Researcher: The target is a bacterial YgiT-type zinc finger protein: MESTNFWQGETCEYCEGQIVEKRVTLHRKVKGEYVLIENVPAGVCAECGTRYFAANVLKTVEENIRGRRNADRTIVVPVYAF

The starting minibinder is: EEVEDLVFKVLEALGDVDNVKLIFAEKPDGGFKVKFKFSEEAKKSENYKKAKKIIEKLKKKPEVIIED

All structures and effects on binding here are computed predictions, presumably reasonable guesses, but not measurements.

Is the binder mutation K27H predicted to weaken the interaction?

Modeller: No, predicted binding is essentially unaffected. In the binder's first strand, K27 rests against the target's Y14. The shorter histidine gives up that contact and only grazes target T50, with no apparent cost or benefit. The starting design remains our baseline for comparison.

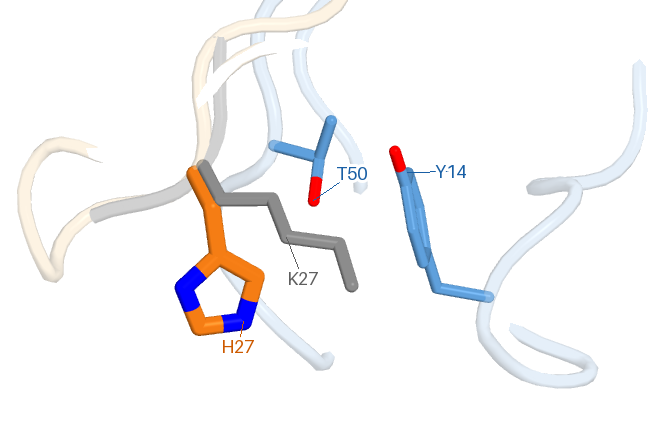
K27H beside target Y14 and T50, with the old side chain in gray, the new one in orange and target residues in blue. Throughout, dashed lines are the polar contacts of just the one model drawn; a bond that most other predictions lack is treated as absent in the text.

Researcher: Where does the K49R design stand relative to the baseline?

Modeller: Level with it in the predictions. Position 49 is in the binder's third helix, where neither lysine nor arginine keeps in touch with the target. Elsewhere, binder L11 meets target A55 and binder K21 meets target F6, but this brings no clear advantage, so the mutation is not kept.

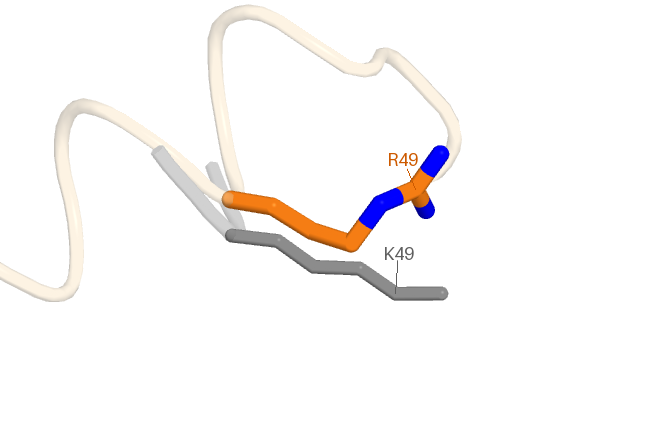
K49R, with no target residue near enough to draw.

Researcher: Evaluate how K52L affects this binder.

Modeller: It probably matches the baseline. This third-helix position makes no lasting contact with the target as either lysine or leucine. A salt bridge, a close pairing of opposite charges, appears between binder E4 and target R28, but predicted binding hardly moves and K52 stays.

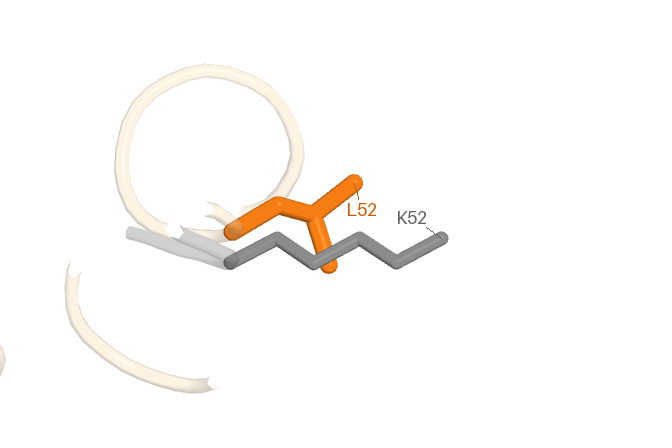
K52L, with the old binder overlaid on the new pose and no target residue within drawing range.

Researcher: Claim: the F8K design is a better binder than the baseline. Agree or disagree?

Modeller: Disagree; it is predicted to bind worse. F8, in the binder's first helix, lies against E62, E63 and R66 of a target helix. Although charged at their tips, these side chains have carbon stems that a flat ring can cover, which may be why phenylalanine suits them. The lysine's placement is too uncertain to describe. F8 is retained.

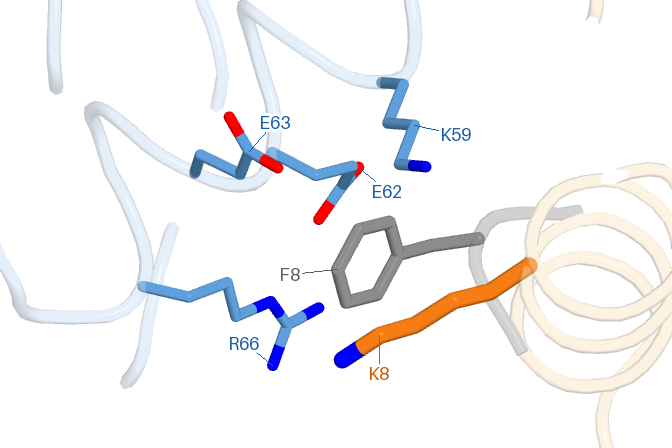
F8K with target K59, E62, E63 and R66.

Researcher: Does K35I weaken the interaction?

Modeller: No, the modelled interaction is about as strong as before. K35, in the binder's second strand, lies along target E13 and forms a salt bridge with it, whereas isoleucine only brushes that residue. This suggests the bridge contributes little, as is common for charge pairs exposed to water. The baseline is unchanged.

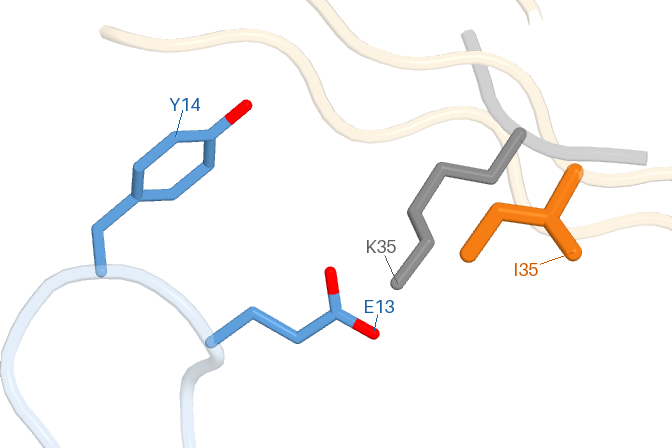
K35I with target E13 and Y14.

Researcher: Where does a design with both F24Y and A25G stand?

Modeller: Level with the baseline, as computed. In the binder's first strand, F24 makes a backbone hydrogen bond with target F53 and sits against target F53 and L58, while binder A25 touches target Y52. The mutations add a hydroxyl to the ring and remove the neighbouring methyl group. Neither new residue is placed reliably, and their separate effects cannot be read from this design. The pair is not adopted.

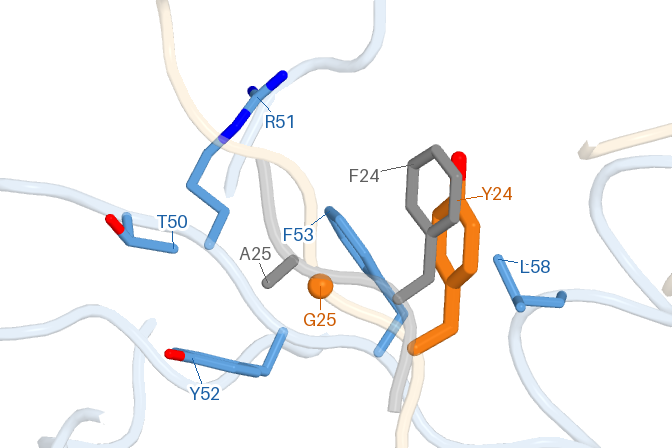
F24Y and A25G with target T50, R51, Y52, F53 and L58.

Researcher: Evaluate P28Q against the baseline.

Modeller: It probably performs about the same. P28, in the loop after the binder's first strand, rests on target G49, while glutamine finds no stable partner. The backbone hydrogen bonds from binder F24 and E26 to target F53 and R51 also disappear. New contacts may compensate: binder L11 meets target A55, and binder K21 touches target F6 and pairs with target E10. Proline stays.

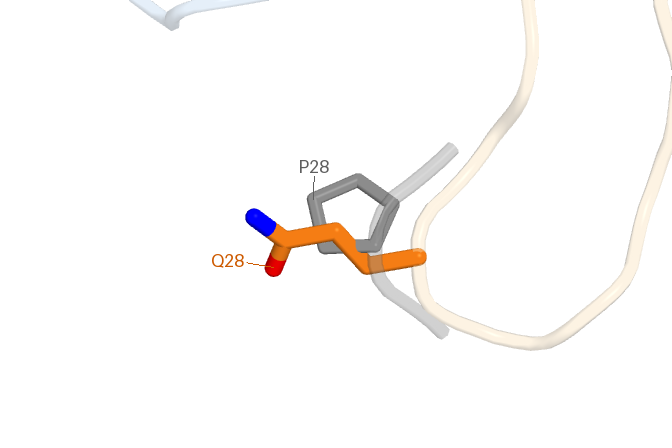
P28Q, with the old binder overlaid on the new pose and no target residue close enough to show.

Researcher: Claim: F24A makes a better binder. Agree or disagree?

Modeller: Disagree; predicted binding is about equal. Alanine keeps the backbone hydrogen bond to target F53, which needs no ring, and still touches target L58. Packing against F53 is lost, as is the contact of binder P28 with target G49. The contacts do not explain why these losses cost so little. The baseline keeps F24.

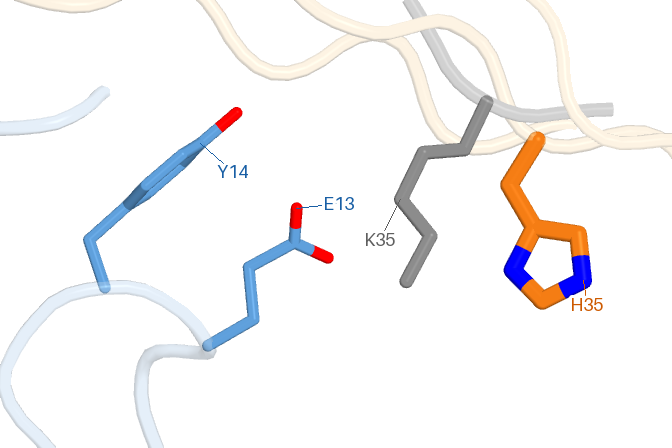
K35H with target E13 and Y14.

Researcher: Setting F24A aside for a moment, does K35H on its own weaken the interaction?

Modeller: No, it is predicted to be essentially unaffected. Histidine is shorter than lysine and mostly uncharged, so it is a less natural partner for target E13, but its modelled position is too uncertain to say what replaces the lysine's packing and salt bridge. Like K35I, it suggests a tolerant second-strand position. Neither K35H nor F24A is carried forward.

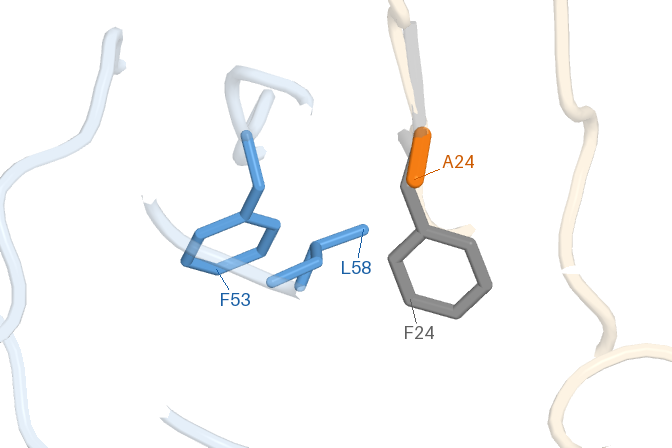
F24A with target F53 and L58.

Researcher: Where does the design combining I23M and R at position 27, K27R, stand?

Modeller: Ahead of the baseline in predicted binding. In the first strand, binder I23 touches target W7 and Y52, and the longer, flexible methionine keeps both while reaching target E13. Arginine preserves the lysine's contact with target Y14 and adds a hydrogen bond to target T50. Binder L11 also meets target A55. Extra reach may help at either position, but the credit belongs to the pair. Both mutations enter the baseline.

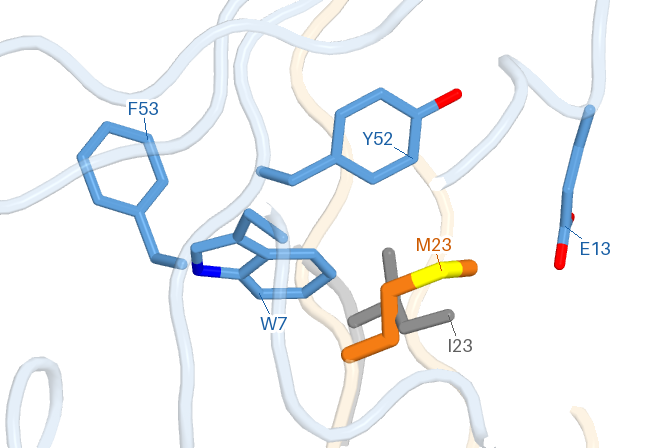
I23M with target W7, E13, Y52 and F53.

Researcher: Evaluate F32V on this new baseline.

Modeller: It probably outperforms it. F32, in the binder's second strand, has no persistent target contact, and valine only skims target Y14. Binder L11 and K35 actually stop packing against target K59 and E13, respectively, so the contacts do not explain the gain. Valine's preference for strands might help the binder's own fold. V32 is carried forward.

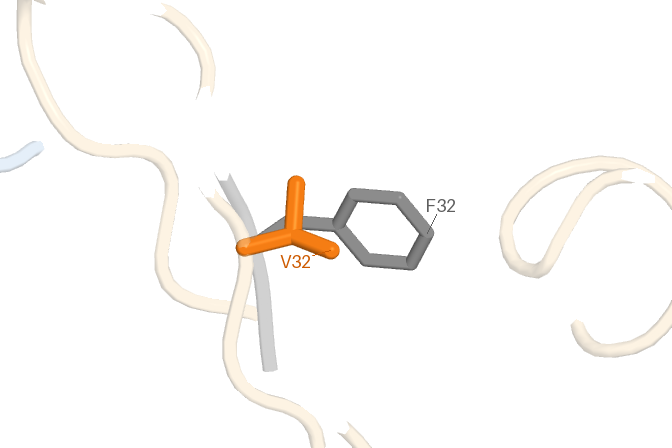
F32V, with no target residue near enough to draw.

Researcher: Claim: K9D improves on the baseline. Agree or disagree?

Modeller: Agree, it is predicted to bind better. K9, in the binder's first helix, has no steady partner, whereas aspartate forms a salt bridge with target R66. Reversing the charge plausibly suits this positive spot. Binder D5 also gains a backbone hydrogen bond to R66, and binder F8 reaches the hydrophobic target residues V61 and I65. Binder L11 loses target A55, and binder G15 loses its hydrogen bond to target K59. D9 joins the baseline.

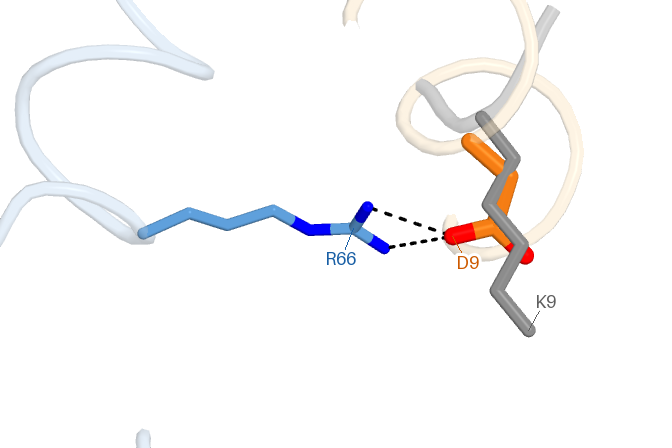
K9D with target R66.

Researcher: Does A25L weaken the interaction?

Modeller: Yes, the predicted weakening is large. Binder A25 fits against target Y52 in the first strand's stretch of backbone pairing. Leucine instead contacts target Y14 and T50. Farther away, binder F8 loses target L58 and V61, and binder D5 loses its hydrogen bond to target R66. New contacts with target A55 and K59 do not make up for this. The bulkier side chain may not fit alanine's space and so shift the whole binder. A25 stays.

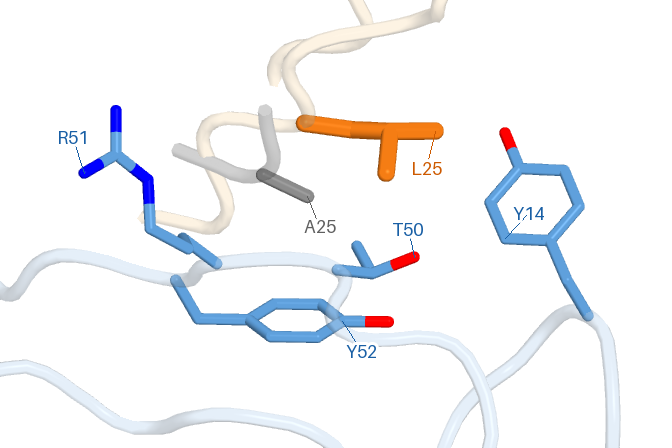
A25L with target Y14, T50, R51 and Y52.

Researcher: Where does V17A stand relative to the baseline?

Modeller: Behind it, according to the prediction. V17, in the loop after the binder's first helix, nestles against target A55, N56 and K59. Alanine keeps A55 and N56 but no longer reaches K59, and binder F8 loses target L58 and V61. Valine's extra bulk seems to help seat the binder on the target helix, and it is retained.

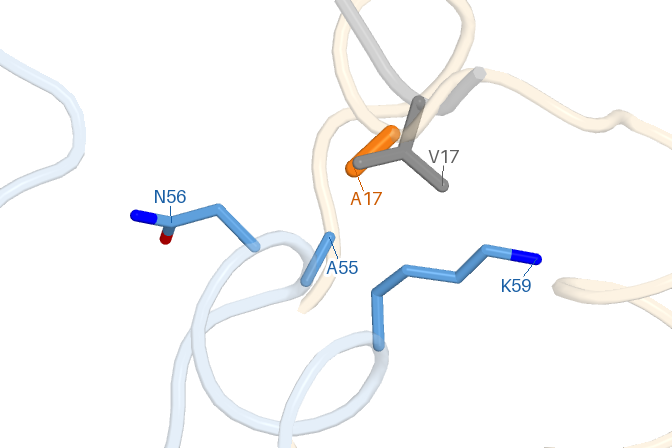
V17A with target A55, N56 and K59.

Researcher: Evaluate how F24M affects the binder.

Modeller: It probably underperforms the baseline. Methionine keeps the backbone hydrogen bond to target F53 and the contact with target L58, but loses the ring's packing against F53. Binder F8 also loses L58, while binder L22 gains a backbone hydrogen bond with target A55. Ring loss alone is an incomplete explanation, since alanine is tolerated here in the starting design, so the surrounding mutations may matter. Methionine is not kept.

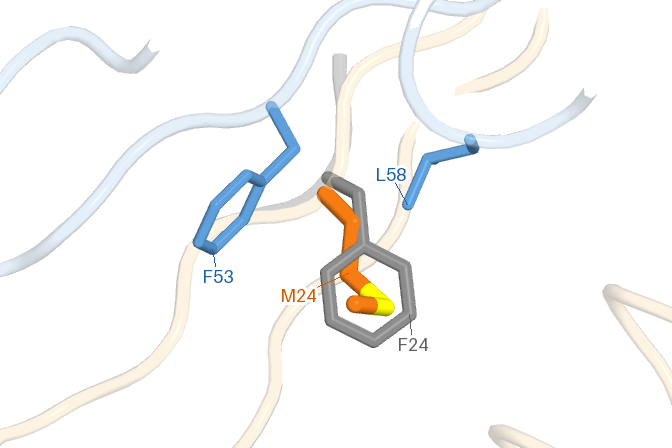
F24M with target F53 and L58.

Researcher: Claim: M23I together with R27K gives a better binder. Agree or disagree?

Modeller: Disagree; it is expected to bind worse. These mutations restore the starting residues. Isoleucine now touches only target W7, losing E13 and Y52, while lysine keeps target Y14 but lacks the hydrogen bond to T50. Binder F8 loses target L58, and new backbone hydrogen bonds to target R66 and A55 do not compensate. This again supports M23 and R27 as a pair, and both stay.

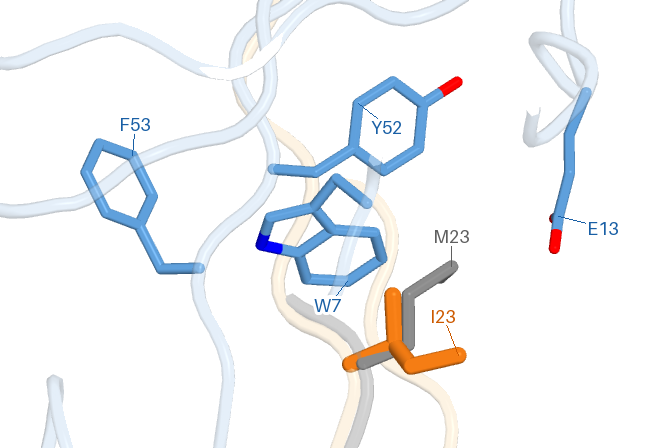
M23I with target W7, E13, Y52 and F53.

Researcher: Does F8D weaken the interaction?

Modeller: Yes, predicted binding weakens. In this baseline, binder F8 covers target L58, V61, E62 and I65, a largely hydrophobic patch. Aspartate retains only E62 and forms a salt bridge with target R28, which loses its bridge to binder E26. The links from binder D5 to target R66 and binder K33 to target Y14 also go. With both lysine and aspartate faring worse, the position appears to need nonpolar bulk. F8 remains.

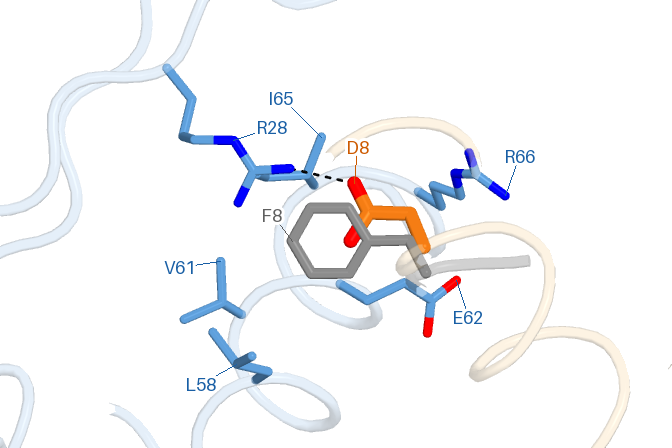
F8D with target R28, L58, V61, E62, I65 and R66.

Researcher: Where does F24Y alone stand?

Modeller: Ahead of the baseline in the predictions, and it is carried forward. Tyrosine preserves phenylalanine's backbone hydrogen bond to target F53 and its packing against target F53 and L58. The hydroxyl has no evident partner, and binder L22 loses L58, so the contacts leave the gain unexplained. The earlier tie involves A25G and a different baseline, either of which could mask a benefit.

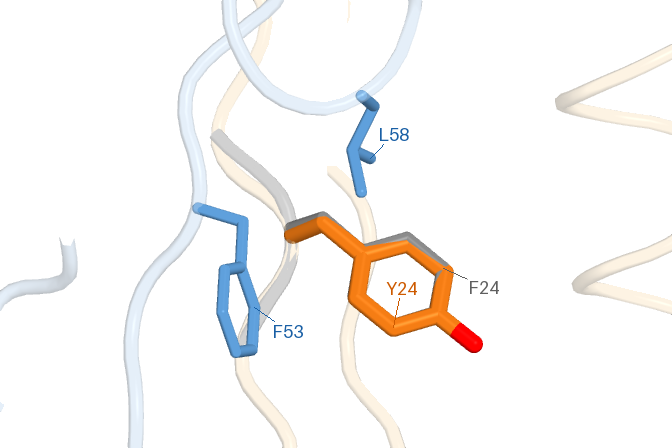
F24Y with target F53 and L58.

Researcher: Evaluate E4R against the baseline.

Modeller: It probably underperforms. E4, in the binder's first helix, lies against target R28 and forms a salt bridge with it. Arginine pairs with target E62 instead, but puts a positive charge beside R28. Binder D5 gains a bridge to target R66 while nearing the like-charged E62, and binder F8 trades target L58, V61 and I65 for K59. Repulsion and lost hydrophobic packing plausibly outweigh the new bridges. E4 stays.

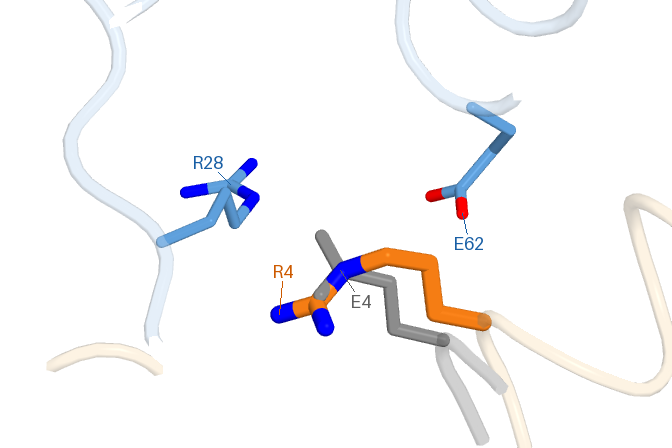
E4R with target R28 and E62.

Researcher: Which design is best overall?

Modeller: The one carrying K9D, I23M, F24Y, K27R and F32V. It is predicted to bind far better than the start, with a confidently modelled interface. Its sequence is: EEVEDLVFDVLEALGDVDNVKLMYAERPDGGVKVKFKFSEEAKKSENYKKAKKIIEKLKKKPEVIIED

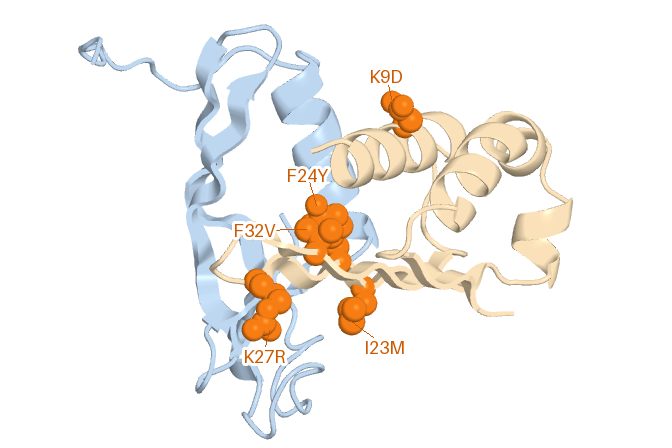
The final complex, with the target in pale blue, the binder in pale orange and side chains that differ from the start as orange spheres.

Researcher: What does this target want from a binder?

Modeller: The predictions favor a binder strand whose backbone pairs with target F53 and R51 through positions 24 and 26. Along it, they prefer tyrosine at 24, a small alanine at 25, and M23 with R27 to reach target W7, Y52, Y14 and T50. Valine is favored at binder position 32, for unclear reasons.

Against the target helix, they favor nonpolar bulk, with binder F8 over target L58, V61 and I65, and binder V17 beside target A55, N56 and K59. Acidic binder residues complement the surrounding target arginines: E4 and E26 pair with R28, E26 also with R51, D9 and E12 with R66, and E12 also with R68.

The changes tried at binder positions 28, 35, 49 and 52 make little predicted difference. The predictions argue against either charge at 8, arginine at 4, shrinking 17, methionine at 24 and, most strongly, a bulky residue such as leucine at 25.